# Swaps at a nanobody interface with a reductase

The binder, a nanobody, covers a patch of helices, loops and strand on its target, a reductase. Exposed valines and leucines lie there among charged side chains. Nothing here is measured: all structures and outcomes are computed predictions.

Target sequence: MLTLYVIKNCDTCRKARKALDHKGIPFKVHDLREDGLSAALLEHILHRVPLVKVLNTRSTTWRELPEEDKQDVDANKARRLILANPTLLKRPLLETNEGEILIGYRDGDYDKLQG

Starting binder sequence: EVQLVESGGGLVKPGGSLRLSCAASGFTLEDFDTAWFRQAPGKEREFVSAILWGDFTLYVDSVKGRFTISRDNAKNSLYLQMNSLRAEDTAVYYCAADDPDLSTTSDFDYWGQGTLVTVSS

Structure prediction before any mutation:
């Protein structure tokens, strides 16, 4: 069972869901804000993808943070910030049956997937 | 045409400093996620530091406090100031950038050719 990690009001997440629906691939949706982002779930994700590749610093919440909070970030500080602000993770994230995580979505990214 | 060209590598004694530069052309660095990676002889390429969109900086633990990443938007260039250098910092250093409009994988989209840093007595 594939898991699609999303956040509400995400256009690329909508496109990813449509692509999975169109292929008829079984999947569940996990909204990182509404369904939650626990420390255990974050650790699960970070064991599969590099932190540098999954940080989303484009959120309005990040732009409004004090400059010192955005400087000299290490892995522990990044985890704390992500847990407090789930919009810091790039979305969508698609966890495959093989345990890999695909980052983001563009047309065709899911073409080789099997349910 | 997207290009990244590193410079500033060289031989330096332990405890010394170097400043690496990465000149970008064909795109605006400020709009991309940008990073430095390094590869020591016989080892896998490893992450060093990044400036992500919005001036968010990230460092691997082993260089935090010694290395400083920066970007000059007017010169479209990325920098890595390396202080208190150690023998284990010896590596080829690579500049990398991710185009935010492309599909994101575990690798960065664009890479320079690298610049060698040797820390030795």
């Amino acid at each position: 069972m594939l898991t699609l990690y999303v956040i509400k009001n995400c256009d690329t997440c909508r496109k990813a869901r449509k692509a999975l629906d169109h292929k008829g691939i079984p999947f569940k949706v996990h909204d990182l804000r509404e369904d939650g982002l626990s420390a255990a779930l974050l650790e699960h994700i970070l064991h599969r993808v590099p932190l540098v590749k999954v940080l989303n610093t484009r959120s309005t919440t990040w732009r409004e943070l004090p400059e010192e909070d955005k400087q000299d970030v290490d892995a522990n500080k990044a985890r704390r910030l992500i847990l407090a602000n789930p919009t810091l993770l790039k979305r969508p994230l698609l966890e495959t049956n093989e345990g890999e995580i695909l980052i983001g979505y563009r047309d065709g990214d899911y073409d080789k997937l099997q349910g | 045409e997207v290009q990244l060209v590193e410079s500033g590598g060289g031989l330096v004694k332990p405890g010394g400093s170097l400043r690496l530069s990465c000149a970008a052309s064909g795109f605006t660095l400020e709009d991309f996620d940008t990073a430095w990676f390094r590869q020591a002889p016989g080892k896998e390429r490893e992450f060093v530091s990044a400036i992500l969109w919005g001036d968010f900086t990230l460092y691997v633990d082993s260089v935090k406090g010694r290395f400083t990443i920066s970007r000059d938007n007017a010169k479209n260039s990325l920098y890595l100031q390396m202080n208190s250098l150690r023998a284990e910092d010896t590596a080829v250093y690579y500049c990398a950038a991710d185009d935010p409009d492309l599909s994101t994988t575990s690798d960065f989209d664009y890479w320079g050719q690298g610049t060698l840093v040797t820390v030795s007595s």

Numbering runs sequentially along each chain, without an antibody scheme. Residues belong to the binder unless marked as the target's. Each mutant is built on the current lead, the best design so far, and compared with it.

## Arg30 and Ala106

The mutant with arginine in place of Glu30 and alanine in place of Ser106 is predicted to bind more tightly. Position 30, in CDR1, makes no lasting contact either way. In CDR3, Ser106 only grazes target Pro50 and Lys53, whereas alanine rests against target Val49. A methyl group plausibly suits that nonpolar neighbour, though neither swap is tested alone. Both carry forward.

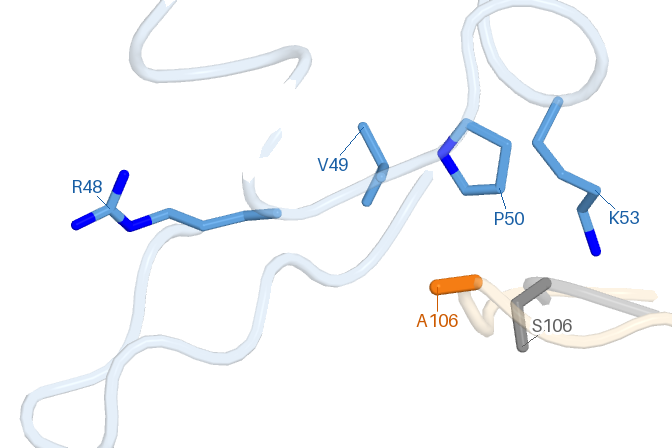
Alanine (orange) in place of Ser106 (gray), with target Val49, Pro50 and Lys53 (blue). These views use one predicted model apiece and draw its polar contacts as dashes; the discussion ignores those that don't recur across predictions.

## Asp58 and Glu107

With aspartate in place of Leu58 and glutamate in place of Asp107, predicted affinity falls. Leu58, in CDR2, nestles among target Leu51, Val52, Val73 and Asp74, while the backbone of Asp107 hydrogen-bonds to target Lys53. The mutant has no reliable placement, so the cost of burying a carboxylate among those residues is only an inference. Neither swap is kept.

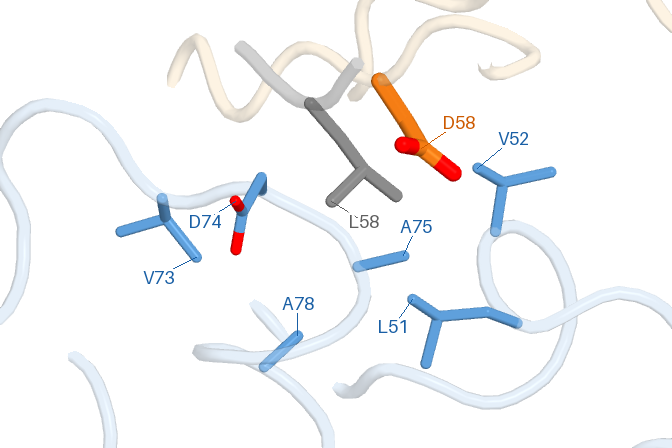
Aspartate in place of Leu58, with target Leu51, Val52, Val73 and Asp74.

## Tyr52, Trp105 and Asp106

Putting tyrosine in place of Leu52, tryptophan in place of Thr105 and aspartate in place of Ala106 badly hurts predicted binding. In the current lead, Leu52 lies against target Leu55 and Thr57, the Thr105 backbone bonds to target Lys53, and Ala106 meets target Val49. Added bulk or charge may disrupt these fits, but the new contacts are uncertain. The current lead stands.

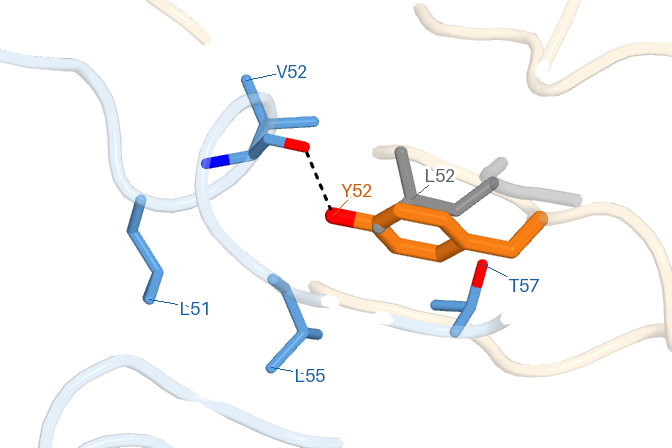
Tyrosine in place of Leu52, with target Val52, Leu55 and Thr57.

## Ile58 and Thr59

Against the current lead, isoleucine in place of Leu58 with threonine in place of Tyr59 likely ties on predicted binding. Isoleucine retains only target Asp74 from leucine's neighbours, and threonine loses tyrosine's backbone hydrogen bonds with target Val73 and Ala75. These sparser contacts do not explain the tie. Neither swap carries forward.

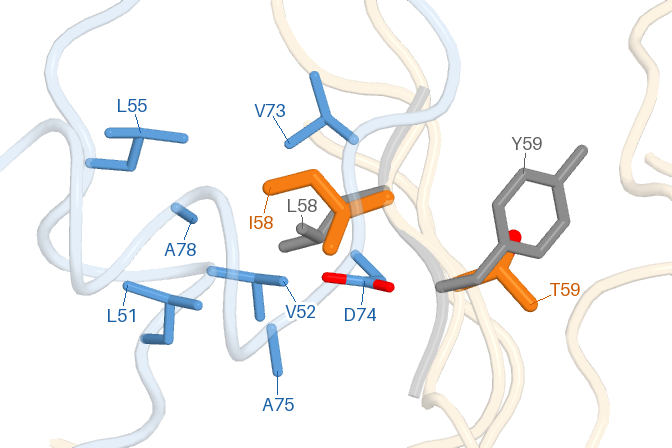
Isoleucine in place of Leu58 and threonine in place of Tyr59, with target Val73, Asp74 and Ala75.

## Ile98, Tyr102 and Val108

The mutant carrying isoleucine in place of Asp98, tyrosine in place of Leu102 and valine in place of Phe108 is expected to associate less readily. Asp98 forms a salt bridge with target Lys53, Phe108 covers target Val52 and Lys53, and Leu102 brushes target Arg106. No dependable pose emerges, but removing both charge pairing and aromatic cover from that lysine could be costly. The swaps are dropped.

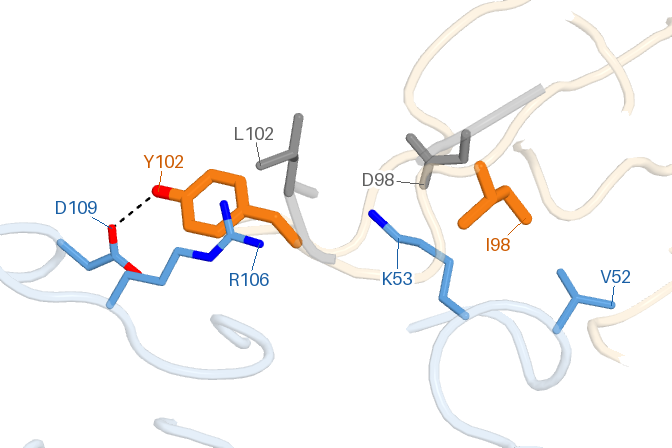
Isoleucine in place of Asp98 and tyrosine in place of Leu102, with target Lys53 and Arg106.

## Lys53 and Lys58

The sequence containing lysine in place of both Trp53 and Leu58 is predicted to bind far more loosely. Trp53 leans on target Arg58 and bonds through its backbone to target Thr57. The mutant's orientation is uncertain, but one lysine might repel that arginine while the other puts charge into Leu58's hydrophobic site. The current lead stays.

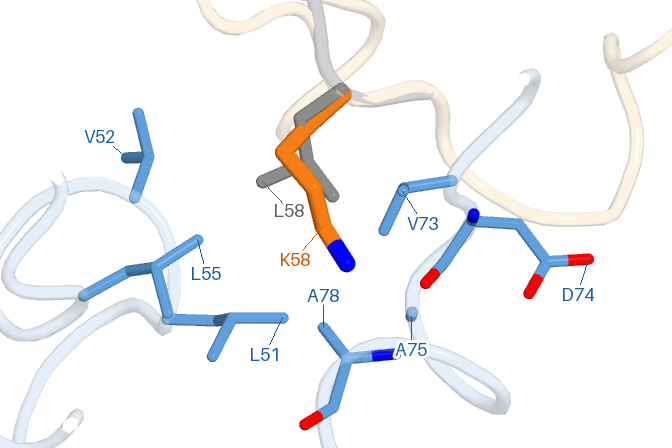
Lysine in place of Leu58, overlaid on the earlier design's pose, with target Leu51, Val52 and Val73.

## Glu53, Val105 and Asp106

As a result of glutamate in place of Trp53, valine in place of Thr105 and aspartate in place of Ala106, computed affinity declines. The original residues meet target Thr57, Arg58, Lys53 and Val49; their replacements cannot be placed reliably. Glutamate could in principle pair with target Arg58, but lost ring packing or a charge beside target Val49 may outweigh that. None is kept.

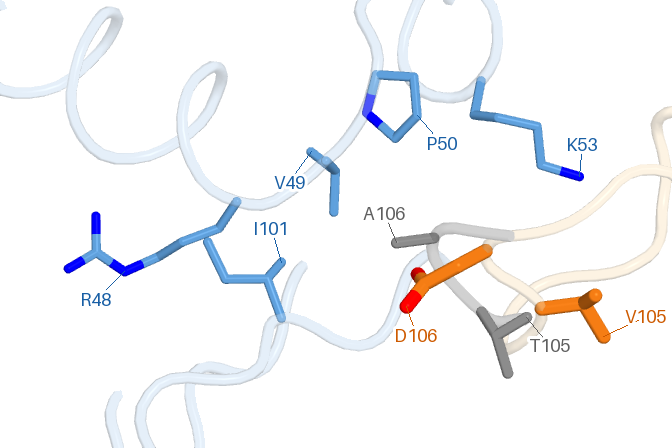
Aspartate in place of Ala106 and valine in place of Thr105, with target Val49, Lys53 and Ile101.

## Val56, Lys57 and Asn103

Introducing valine in place of Phe56, lysine in place of Thr57 and asparagine in place of Ser103 helps predicted binding. In CDR2, valine keeps contact with target Thr57 and Trp62 but releases target Leu55 and Val73, while position 57 still skims target Val73. Asparagine gives up serine's hydrogen bond to target Lys53.

Elsewhere, Leu58 trades target Asp74 for target Leu55, and Thr104 reaches target Asp109. A smaller residue at 56 may let the loops settle differently, although credit cannot be divided. This becomes the current lead.

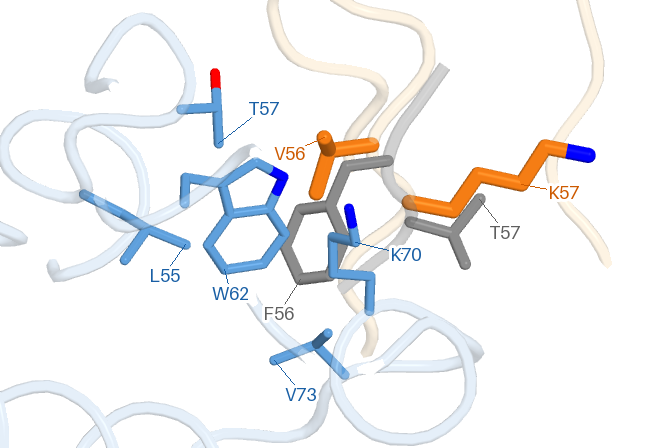
Valine in place of Phe56 and lysine in place of binder Thr57, with target Thr57, Trp62 and Val73.

## Phe103 and Tyr105

Phenylalanine in place of Asn103 with tyrosine in place of Thr105 likely loses to the current lead on modelled binding. Both rings touch the target only lightly, and the backbone bond from position 105 to target Lys53 disappears. Framework Asp61 also loses its contacts with target Asp74, Ala75 and Asn76, suggesting that changes in CDR3 reach across the interface. Both swaps are discarded.

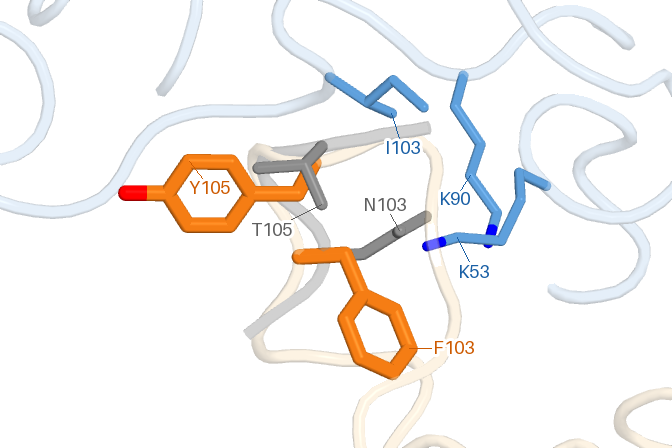
Phenylalanine in place of Asn103 and tyrosine in place of Thr105, with target Lys53 and Ile103.

## Ile56 and Ser103

The mutant with isoleucine in place of Val56 and serine in place of Asn103 is predicted to bind more loosely. Isoleucine meets target Thr57 and Trp62 as valine does, and serine recovers its hydrogen bond to target Lys53. Asp61, however, loses its bond to the backbone of target Ala75, which may matter more. The current lead is unchanged.

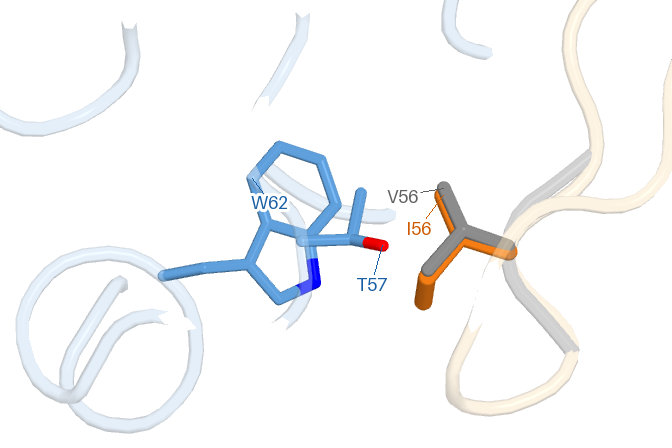
Isoleucine in place of Val56, with target Thr57 and Trp62.

## Pro57, Trp58 and Ile100

With proline in place of Lys57, tryptophan in place of Leu58 and isoleucine in place of Pro100, predicted affinity drops. Tryptophan spreads onto target Leu51, Asp74, Ala75 and Ala78, isoleucine settles against target Arg58, and position 57 still grazes target Val73. Yet Tyr59 and Asp61 lose their bonds to the backbone of target Val73 and Ala75. The large ring or rigid proline may disturb this alignment. None carries forward.

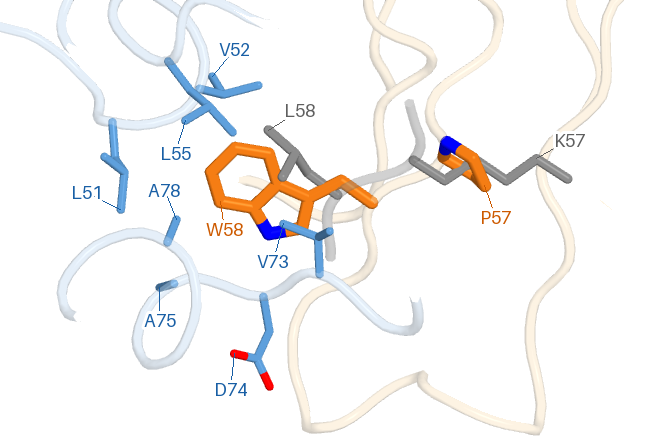
Tryptophan in place of Leu58 and proline in place of Lys57, with target Leu51, Val73 and Ala78.

## Lys52 and Thr56

Lysine in place of Leu52 with threonine in place of Val56 is about neutral for predicted binding. Lysine preserves packing against target Val52, Leu55 and Thr57 and adds a hydrogen bond to that valine's backbone. Threonine, shaped like valine, keeps its neighbours and hydrogen-bonds to target Trp62. The new bonds may merely repay the cost of shedding water. The current lead stays.

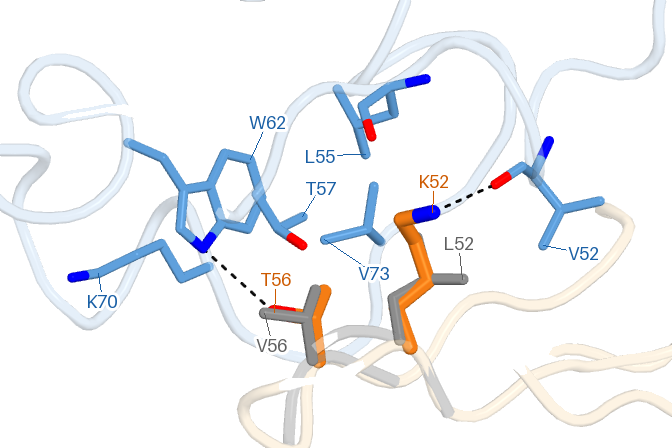
Lysine in place of Leu52 and threonine in place of Val56, with target Val52, Thr57 and Trp62.

## Glu98 and Tyr103

The mutant carrying glutamate in place of Asp98 and tyrosine in place of Asn103 is expected to associate less readily. The salt bridge to target Lys53 survives, tyrosine lies against target Ile103 and Asp109, and Pro100 gains contact with target Arg58. The added packing brings no net benefit, perhaps because Asp61 again loses its bond to target Ala75. Neither swap is retained.

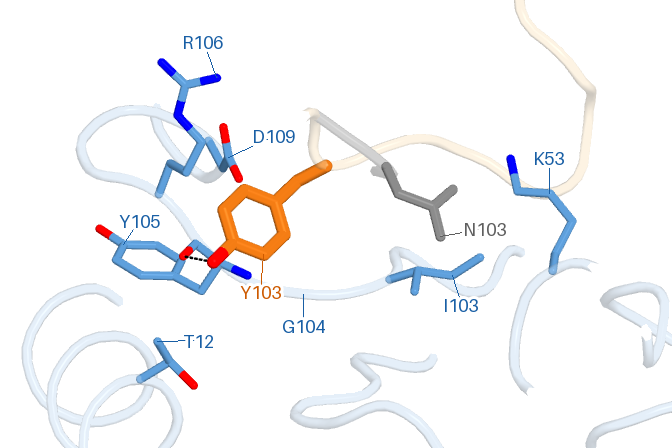
Tyrosine in place of Asn103, with target Lys53, Ile103 and Asp109.

## His99 and Lys105

Against the current lead, histidine in place of Asp99 with lysine in place of Thr105 likely wins on predicted binding. Position 99 has no stable contact before or after, and lysine keeps threonine's backbone bond to target Lys53. Leu58 regains target Leu51, while Asp101 loses a backbone bond to target Arg106. These shifts do not clearly explain the gain. Both swaps join the current lead.

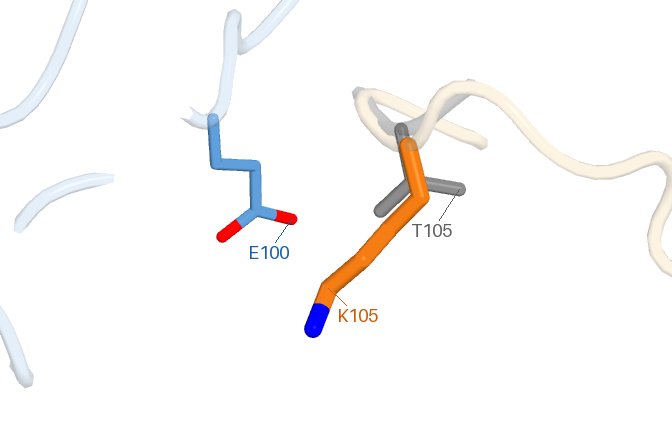
Lysine in place of Thr105, with target Glu100.

## His53 and Glu101

The sequence containing histidine in place of Trp53 and glutamate in place of Asp101 is predicted to bind about as tightly. Histidine preserves tryptophan's contacts and adds a hydrogen bond to target Arg58. Glutamate loses aspartate's salt bridge to that arginine and only brushes target Arg106. The effects may cancel, or both may be small. Neither swap is adopted.

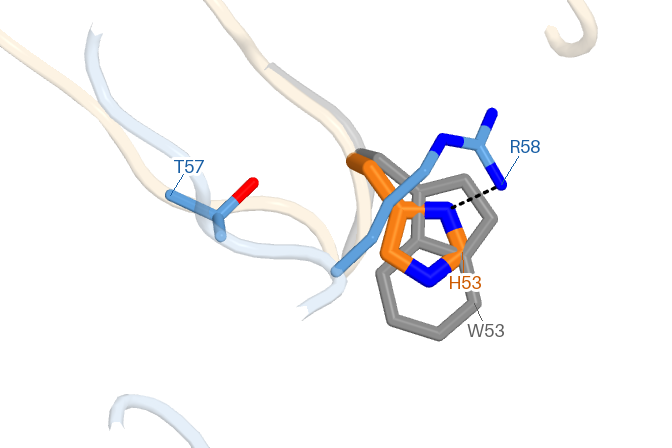
Histidine in place of Trp53, with target Thr57 and Arg58.

## Glu33 and His53

With glutamate in place of Asp33 and histidine in place of Trp53, computed affinity is essentially neither gained nor lost. The longer CDR1 acid turns a glancing contact with target Lys90 into a salt bridge, and histidine again bonds to target Arg58. Competition from water may limit the value of both. The current lead stands.

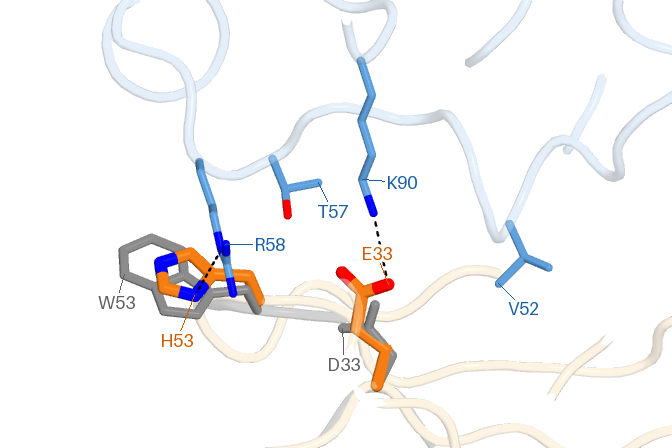
Histidine in place of Trp53 and glutamate in place of Asp33, with target Arg58 and Lys90.

## Phe58 and Thr103

Putting phenylalanine in place of Leu58 and threonine in place of Asn103 hurts predicted binding. Position 103 remains in slight contact, while the ring adds target Leu55, Asp74 and Ala78 to leucine's neighbours. As in the Trp58 mutant, Tyr59 and Asp61 lose their bonds to target Val73 and Ala75, suggesting that an aromatic ring here wedges the chains apart. Both swaps are dropped.

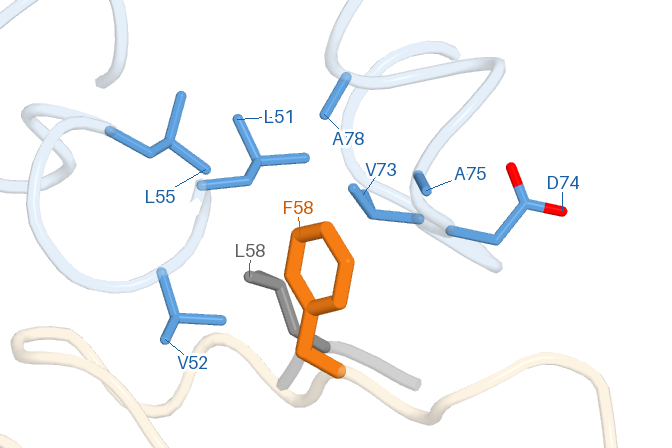
Phenylalanine in place of Leu58, with target Leu55, Val73, Asp74 and Ala78.

## Phe56 and Ser106

The mutant with phenylalanine in place of Val56 and serine in place of Ala106 is expected to associate far less readily. Both swaps restore starting residues. Phenylalanine again reaches target Leu55 and Val73, and serine stays against target Val49, so the contacts alone do not explain the large loss. Crowding at 56 or polarity at 106 may contribute. The current lead stays.

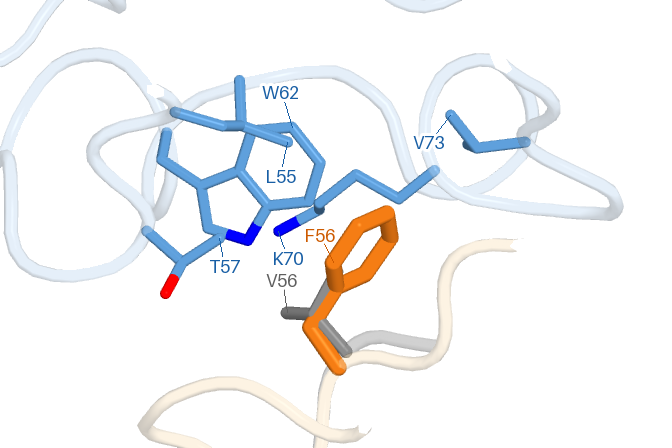
Phenylalanine in place of Val56, with target Leu55, Thr57, Trp62 and Val73.

## Ser52 and Arg58

Serine in place of Leu52 with arginine in place of Leu58 likely loses heavily on predicted binding. Together the leucines cover target Leu51, Val52, Leu55, Thr57 and Val73. The mutant finds no convincing pose, plausibly because serine is too short to pack and arginine brings charge into a nonpolar site. Neither swap is kept.

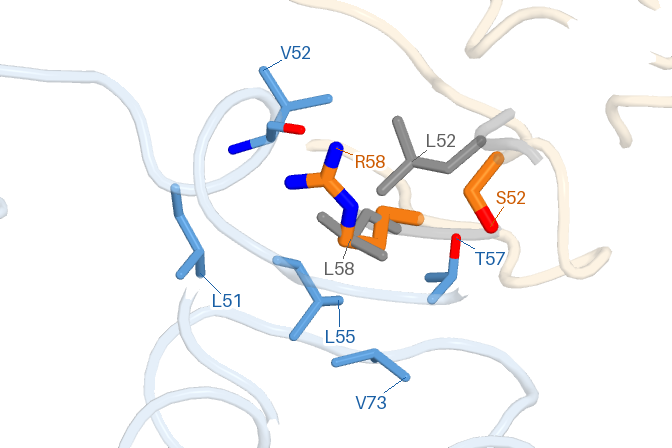
Arginine in place of Leu58 and serine in place of Leu52, with target Val52, Leu55 and Val73.

## The resulting design

The best design overall carries Arg30, Val56, Lys57, His99, Asn103, Lys105 and Ala106. It is predicted to bind far better than the start, with moderate confidence in its modelled interface.

Final binder sequence: EVQLVESGGGLVKPGGSLRLSCAASGFTLRDFDTAWFRQAPGKEREFVSAILWGDVKLYVDSVKGRFTISRDNAKNSLYLQMNSLRAEDTAVYYCAADHPDLNTKADFDYWGQGTLVTVSS

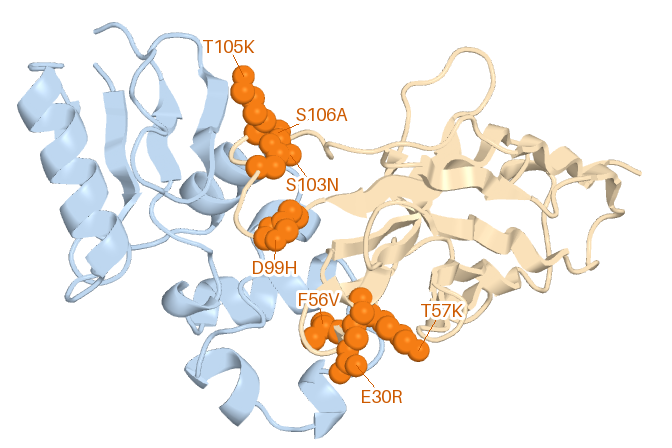
The whole final complex, with the target pale blue, the binder pale orange and side chains that differ from the start as orange spheres.

## What this target wants from a binder

Because swaps always come in groups, preferences at single positions are inferences. In CDR2, the predictions favor moderately sized side chains over the target's hydrophobic patch: leucine or isoleucine at 58, valine or threonine at 56 beside target Trp62, and leucine or lysine's long hydrocarbon stem at 52. Tryptophan or histidine at 53 suits target Arg58. Mutants that break the hydrogen bond from Asp61 to target Ala75 consistently fare worse, even with extra packing.

In CDR3, the predictions favor Asp98 and Phe108 around target Lys53, asparagine at 103, lysine at 105 together with His99, and a small nonpolar residue at 106 against target Val49. Thr104 pairs with the target's strand at Ile103 through its backbone. The predictions disfavor combinations containing charge or aromatic bulk at 58, phenylalanine at 56, serine or tyrosine at 52, lysine or glutamate at 53, aromatic rings at 103 or 105, or aspartate at 106.